Q: The target is bacterial small ribosomal subunit protein uS15: MEKARKEQLIREYATHEGDTGSPEVQVALLTERINHLNEHLKEHKKDHHSRRGLLMMVGKRRGLLNYLKEHDIERYRSLIKRLGLRK

The starting binder is a nanobody, numbered sequentially along its chain: QVQLQESGGGLVQAGGSLRLSCTTSGFTSSTDVVSWFRQAPGEEREFVGAIILKYDLMDYADSVKGRFTISRDNAKNTFYLQMNSLKTEDTAVYYCAKTDDDYGPPRPGNYDYWGQGTQVTVSS

The predicted pose of the binder on its target:
Amino acid sequence: MEKARKEQLIREYATHEGDTGSPEVQVALLTERINHLNEHLKEHKKDHHSRRGLLMMVGKRRGLLNYLKEHDIERYRSLIKRLGLRK
Amino acid sequence: QVQLQESGGGLVQAGGSLRLSCTTSGFTSSTDVVSWFRQAPGEEREFVGAIILKYDLMDYADSVKGRFTISRDNAKNTFYLQMNSLKTEDTAVYYCAKTDDDYGPPRPGNYDYWGQGTQVTVSS
Repeated sequence: MEKARKEQLIREYATHEGDTGSPEVQVALLTERINHLNEHLKEHKKDHHSRRGLLMMVGKRRGLLNYLKEHDIERYRSLIKRLGLRK
Repeated sequence: QVQLQESGGGLVQAGGSLRLSCTTSGFTSSTDVVSWFRQAPGEEREFVGAIILKYDLMDYADSVKGRFTISRDNAKNTFYLQMNSLKTEDTAVYYCAKTDDDYGPPRPGNYDYWGQGTQVTVSS
């Protein structure tokens, strides 16, 4: 992920000034990385190291989303809508 | 109209193999997750493994990793659980379940649709 793009996502999803580590920021960064790695794997189907990495990132995003859902349902709903993760 | 139906359960000796099927209908092409759970008598439902359809990723509980494999046949709308090197502690009712979010945790309460279950009994 490019540095400028990472900084853009951090600013866009920050919940307060200086926020670099909230669930919202982490999920946004993970979603970008997940999408990029998934596209890579379409052309490198036998890259088992990257596939394992994708599994770990999907699991981490899932854990953060569940934490947010359990502790602040309105933040959770807003985040999944903004990221297009809601059906 | 989402439906899941398990089949293929039965009695098998320890060390043997068995393949379960989960026939499905009404699925969308989005971020569906299909998981296998199992429940032994007197126990809570336990995560066995999942396939995250959007990414073609499989994840397994540590207790079955290396012995169980999830696969699918899109032409038959069917998911499989191949169980090898079966142990008596694998005895349980096995369920397939679905959620339509790729962020679903491996807990029963996060799954929206369930099959009725199929009994697997592993004898010593």

A: Every structure and binding outcome here comes from computation, and none from measurement.

Q: Tell me whether D59L, in the binder's CDR2 loop, affects binding.

A: It seems to: predicted binding weakens. Neither version has a reliable placement on the target, so contacts can't explain why. The starting sequence remains the reference, the best design so far.

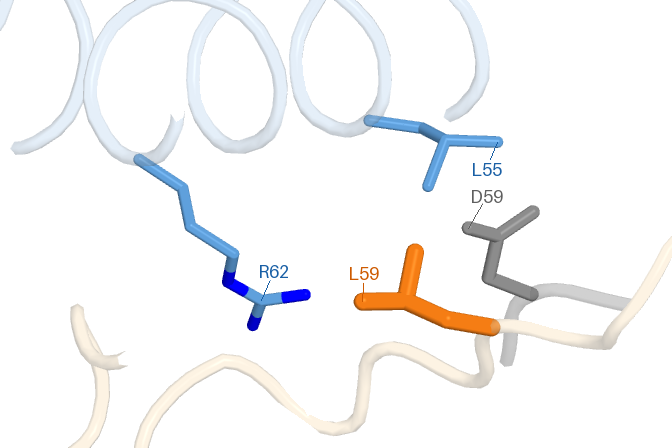
D59L with target Leu55 and Arg62; close-ups show the old side chain gray, the new one orange and target residues blue. In every panel, a dashed line is a polar contact in that particular model; the text counts only contacts that most of the models share.

Q: If the binder carried Y55Q, also in CDR2, would binding get stronger?

A: No, it is predicted to weaken instead. An aromatic ring is removed, but the binder's position is too uncertain to identify lost contacts.

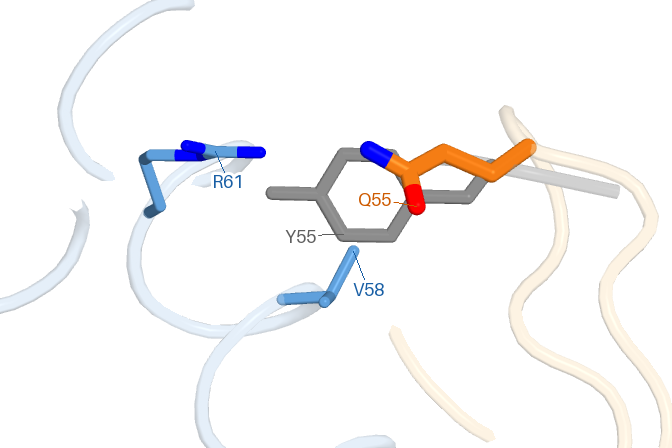
Y55Q with target Val58 and Arg61, the old binder overlaid on the new pose.

Q: What's the verdict on S30T in CDR1 together with Y55D?

A: Unfavorable: weaker predicted binding. The pose is still unsettled, and neither replacement can be blamed alone.

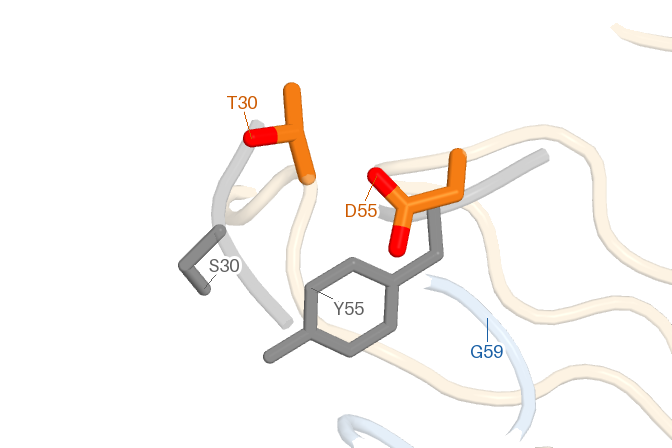
Y55D and S30T with target Gly59, the old binder overlaid on the new pose.

Q: Tell me whether Y55F, which removes only the hydroxyl, affects binding.

A: It seems to: modelled binding weakens. The hydroxyl may matter, though there is no dependable pose to support that inference.

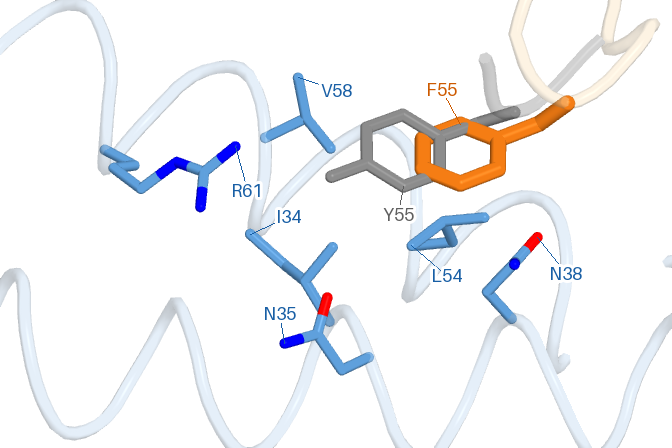
Y55F with target Ile34, Asn38, Leu54, Val58 and Arg61.

Q: Would D102E, in the CDR3 loop, strengthen binding?

A: Yes, it is predicted to, and this becomes the reference. The binder now has a credible placement, with its Glu102 forming a salt bridge to target Arg61 and a backbone hydrogen bond to target Arg62. The extra methylene probably helps the carboxylate reach its partner.

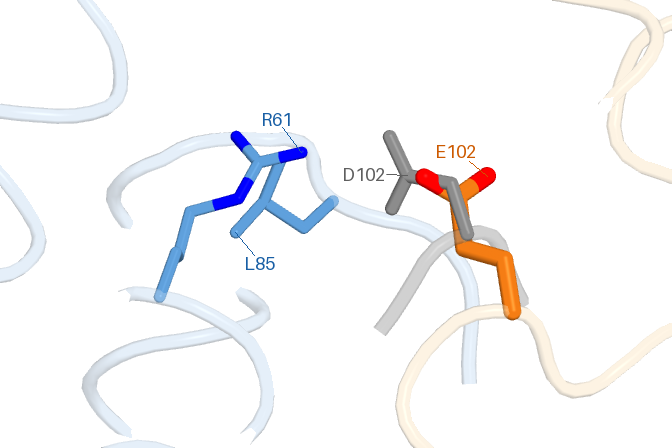
D102E with target Arg61 and Leu85.

Q: Binder Met58, in CDR2, grazes target Leu55. What's the verdict on M58T?

A: Unfavorable: much weaker predicted binding, and the placement becomes uncertain again. So slight a contact hardly explains this; perhaps the branched threonine disturbs the loop's shape.

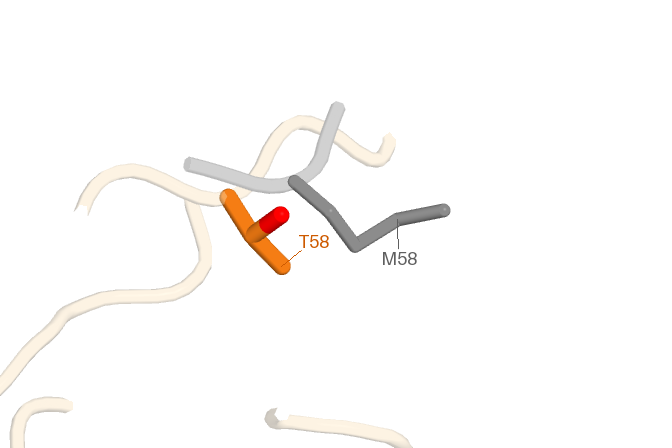
M58T, with no target residue near enough to draw.

Q: Binder Pro106, in CDR3, has no consistent target contact. Tell me whether P106F affects binding.

A: It seems to: predicted binding improves, and the replacement is kept. Phe106 rests against target Arg62, plausibly because aromatic rings pair well with arginine. Elsewhere, binder Tyr55 and Gly104 gain backbone hydrogen bonds to target Arg51 and Arg62 respectively, and binder Tyr103 settles against target Arg61.

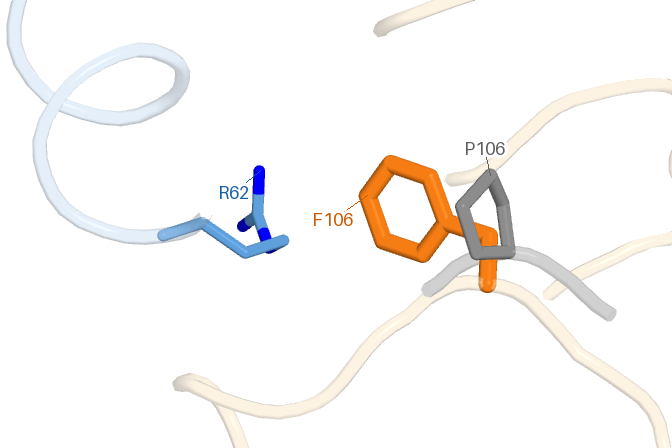
P106F with target Arg62.

Q: If F106D replaced that ring lying against target Arg62, would binding get stronger?

A: No, it is expected to weaken sharply. Asp106 finds no lasting partner, despite its complementary charge. Binder Glu102 and Gly104 lose their backbone hydrogen bonds to target Arg62, and binder Pro105 shifts from target Asn66 to Arg62. This spot apparently needs a broad packing surface more than a charge.

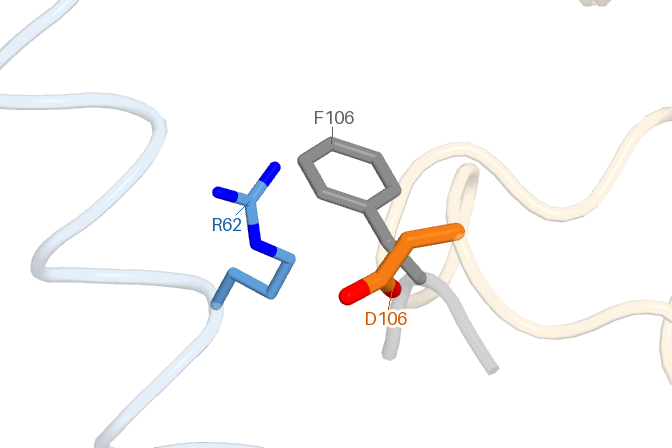
F106D with target Arg62.

Q: Binder Tyr55 lies against target Ile34, Asn38, Leu54 and Val58 and hydrogen-bonds to Arg51 and Arg61. Binder Tyr103 contacts target Arg61, Leu65 and Leu85. What's the verdict on Y55Q with Y103L?

A: Unfavorable: far weaker predicted binding, with no trustworthy placement left. Losing Tyr55's extensive packing is a plausible cause, but this design doesn't separate the replacements.

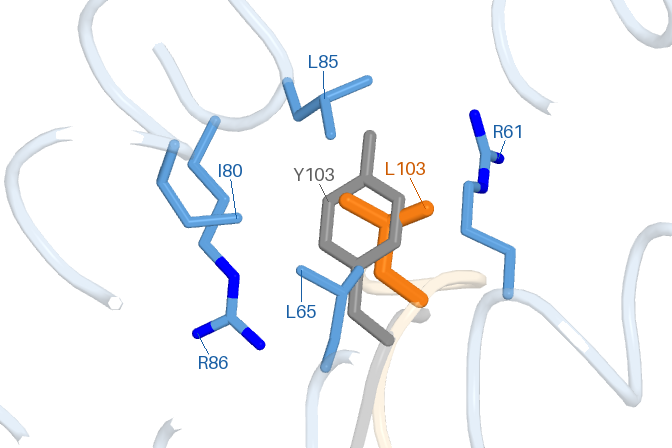
Y103L with target Arg61, Leu65, Ile80, Leu85 and Arg86.

Q: Tell me whether D100E with Y103W affects binding. In CDR3, Asp100 has no regular partner, while Tyr103 has the contacts just described.

A: It seems to: computed binding weakens. Glu100 only brushes target Arg86. Trp103 keeps target Leu65 and Leu85 but loses Arg61, and binder Tyr55 loses target Leu54. The larger ring may shift the binder, though either replacement could be responsible.

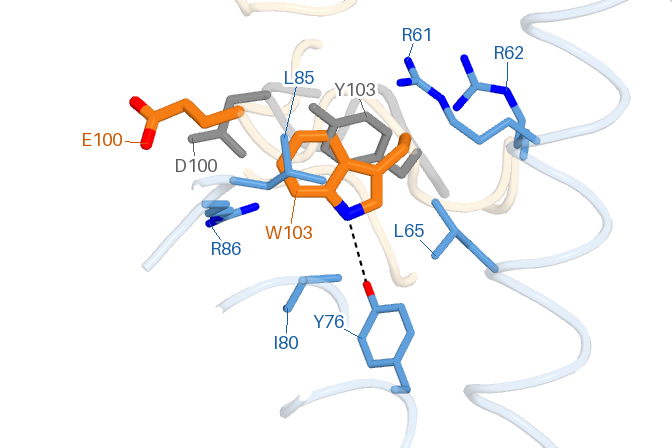
Y103W and D100E with target residues including Arg61, Leu65, Leu85 and Arg86.

Q: Binder Asp101, in CDR3, lightly touches target Lys69. Would D101T strengthen binding?

A: No, it is predicted to weaken instead. Thr101 just skims target Arg86. Removing a negative charge beside these basic residues may cost some attraction.

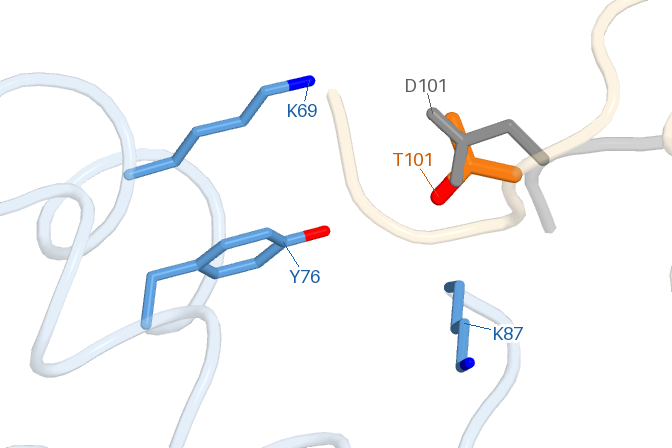
D101T with target Lys69, Tyr76 and Lys87.

Q: Binder Pro105, in CDR3, sits against target Asn66. What's the verdict on P105E?

A: Favorable: stronger predicted binding, making this the reference. Glu105 still meets target Asn66, while binder Glu102 loses its backbone hydrogen bond to target Arg62. The contacts don't explain the gain; a freer backbone or added negative charge near a basic surface might.

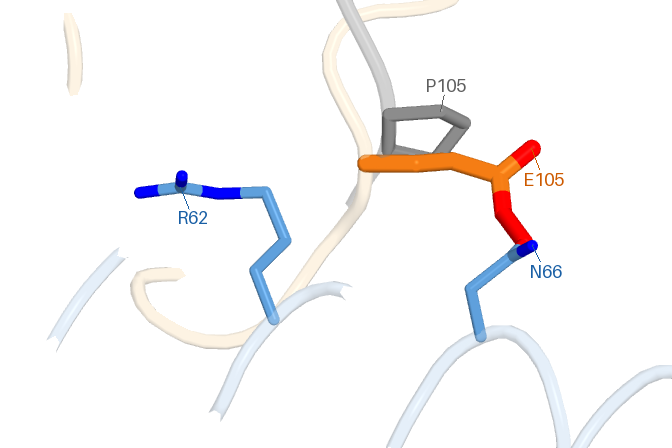
P105E with target Arg62 and Asn66.

Q: Tell me whether T28I with K54R affects binding. Thr28 in CDR1 has no stable target contact, and Lys54 in CDR2 grazes target Asn38.

A: It seems to: modelled binding improves, and both are carried forward. Neither new residue holds a target contact, but binder Tyr103 gains a backbone hydrogen bond to target Asn66. The benefit looks indirect and can't be assigned to either replacement.

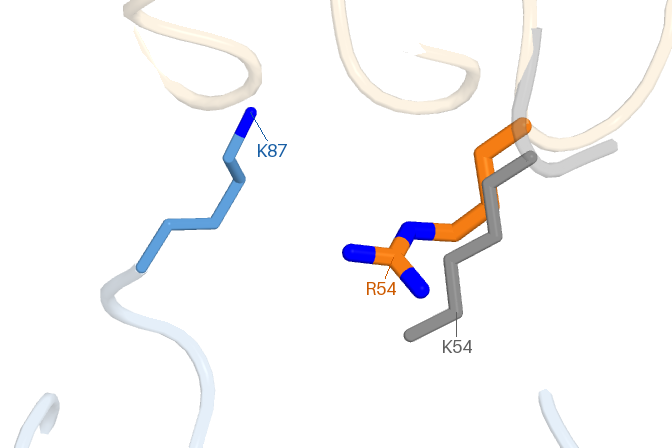
K54R with target Lys87.

Q: Binder Asp101 now brushes target Lys69 and Arg86. If the binder carried D101E, would binding get stronger?

A: No, it is expected to weaken. Glu101 forms a salt bridge with target Lys69, and binder Tyr103 gains contact with target Ile80, so the contacts don't account for the loss. Since threonine also does worse, both aspartate's charge and its short length may matter.

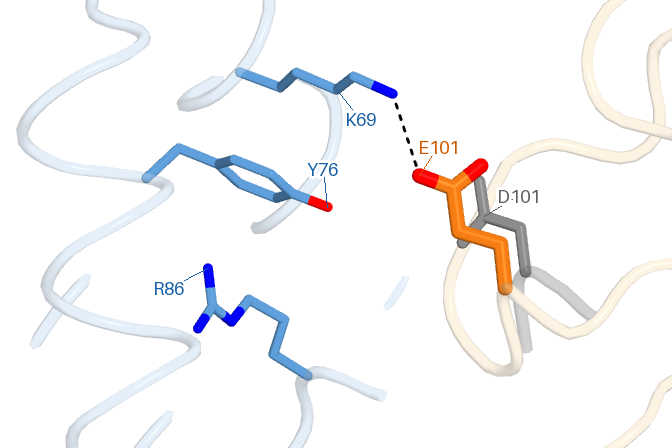
D101E with target Lys69, Tyr76 and Arg86.

Q: Binder Ile52, in CDR2, makes glancing contact with target Val58 and Arg62. What's the verdict on I52E?

A: Unfavorable: much weaker predicted binding. This is despite a salt bridge from Glu52 to target Arg62 and packing of binder Tyr103 against target Arg61. Stripping water from a carboxylate in a partly nonpolar spot may cost more than the bridge repays.

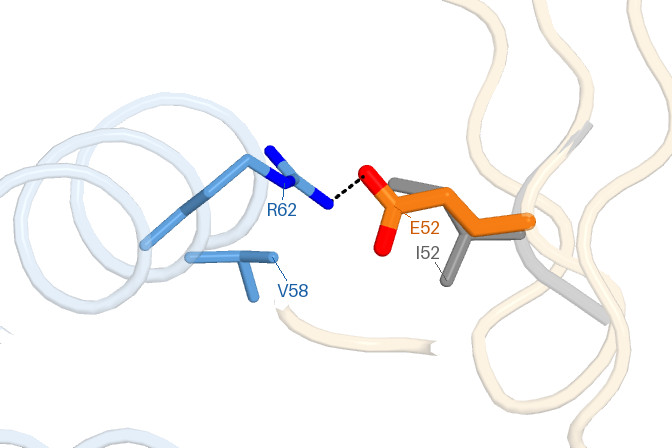
I52E with target Val58 and Arg62.

Q: Binder Tyr103 now lies against target Leu65 and Leu85, with a backbone hydrogen bond to Asn66 and a hydrogen bond to Leu85's backbone. Tell me whether Y103A affects binding.

A: It doesn't appear to: predicted binding is about the same, and the reference keeps tyrosine. Ala103 retains only the packing against target Leu85. However, binder Asp59 and Glu102 gain salt bridges to target Arg62 and Arg61 respectively, and binder Glu105 meets target Arg62, which may compensate.

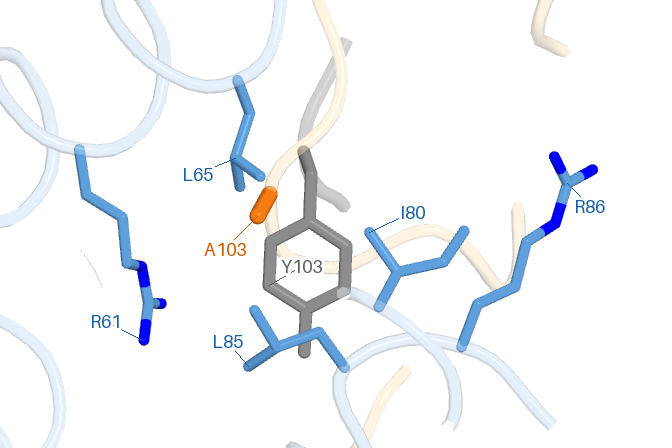
Y103A with target Arg61, Leu65, Ile80, Leu85 and Arg86.

Q: Binder Glu105 rests on target Asn66. Would E105G strengthen binding?

A: No, computed binding weakens instead. Gly105 only skims target Arg62 and Asn66. Binder Tyr103 gains contact with target Ile80, but the backbone hydrogen bonds from binder Tyr103 and Gly104 disappear. Glycine may leave the loop too flexible to hold them.

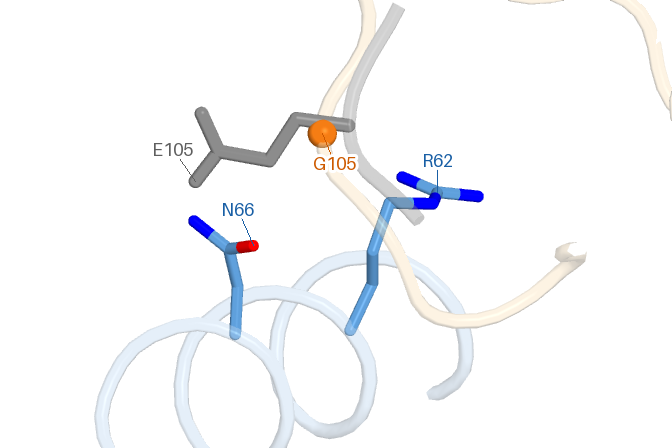
E105G with target Arg62 and Asn66.

Q: Binder Phe106 leans on target Arg62. What's the verdict on F106N?

A: Unfavorable: far weaker predicted binding. Asn106 scarcely reaches that arginine. Neutral asparagine and charged aspartate both fare badly, which points to the missing ring as the likely cause.

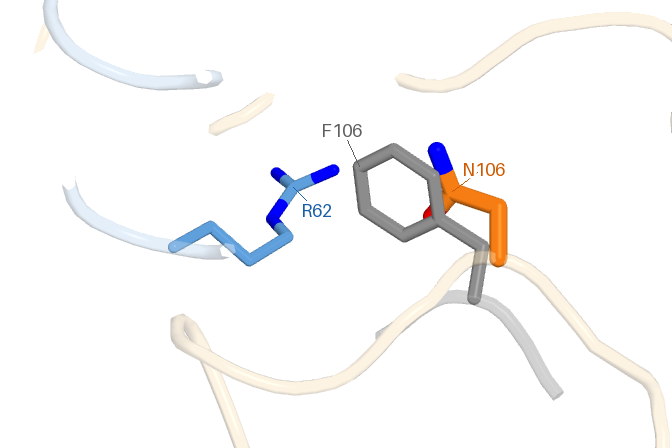
F106N with target Arg62.

Q: Binder Thr31, in CDR1, touches and hydrogen-bonds to target Lys87, and binder Asp59 contacts target Leu55. Tell me whether T31D with D59M affects binding.

A: It seems to: predicted binding weakens. Asp31 loses hold of target Lys87, while Met59 spreads across target Leu55, Val58 and Arg62. The lost hydrogen bond or the lost charge at binder position 59 could outweigh that packing, but their effects can't be separated.

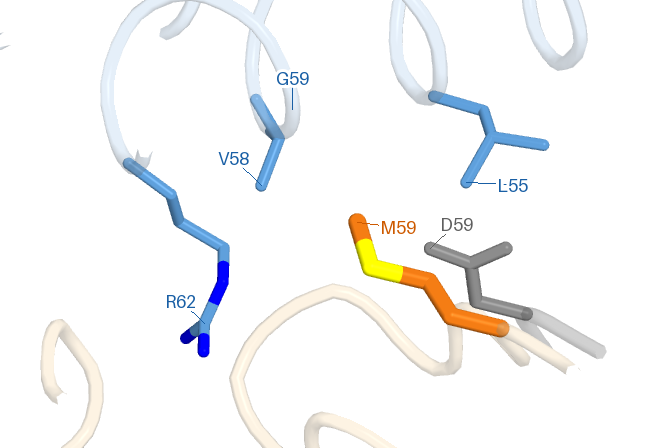
D59M with target Leu55, Val58, Gly59 and Arg62.

Q: Which design is best overall?

A: The one carrying T28I, K54R, D102E, P105E and P106F. It is predicted to bind far better than the start, with a confidently modelled interface: QVQLQESGGGLVQAGGSLRLSCTTSGFISSTDVVSWFRQAPGEEREFVGAIILRYDLMDYADSVKGRFTISRDNAKNTFYLQMNSLKTEDTAVYYCAKTDDEYGEFRPGNYDYWGQGTQVTVSS

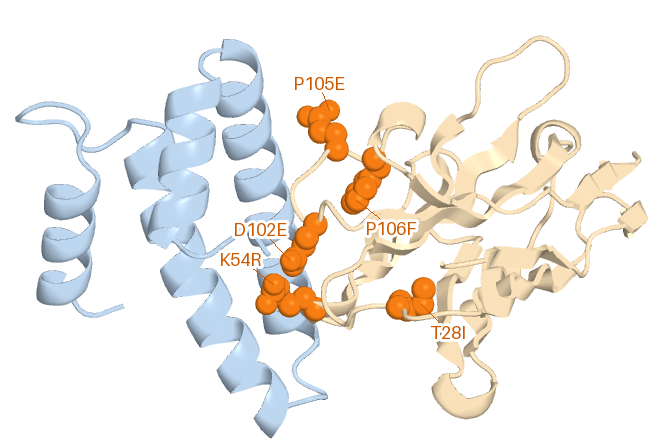
The final complex, with the target pale blue, the binder pale orange and side chains that differ from the start as orange spheres.

Q: What does this target want from a binder?

A: The predictions favor aromatic and nonpolar packing along its basic helices, with selectively placed acids. In CDR2, they favor Tyr55 against target Ile34, Asn38, Leu54 and Val58, hydrogen-bonded to Arg51 and Arg61. Alongside it, binder Leu57 covers target Leu54, Leu55 and Val58, and binder Asp56 makes a backbone hydrogen bond to target Arg51. In CDR1, the small polar Ser29 and Thr31 hydrogen-bond to target Lys87.

In CDR3, they favor an aromatic ring at 106 against target Arg62, which also takes a backbone hydrogen bond from binder Gly104. Glutamate suits binder positions 102 and 105, although Glu102's salt bridge doesn't persist in the best design, and aspartate suits 101. Binder Tyr103 contacts the target's leucines, yet alanine does about as well.

They disfavor small polar residues at binder position 106, glycine at 105, glutamate at 52, threonine at 58 and the replacements tried at 55 and 59. An added salt bridge is no guarantee of better predicted binding, and a residue with little target contact can still be costly to replace.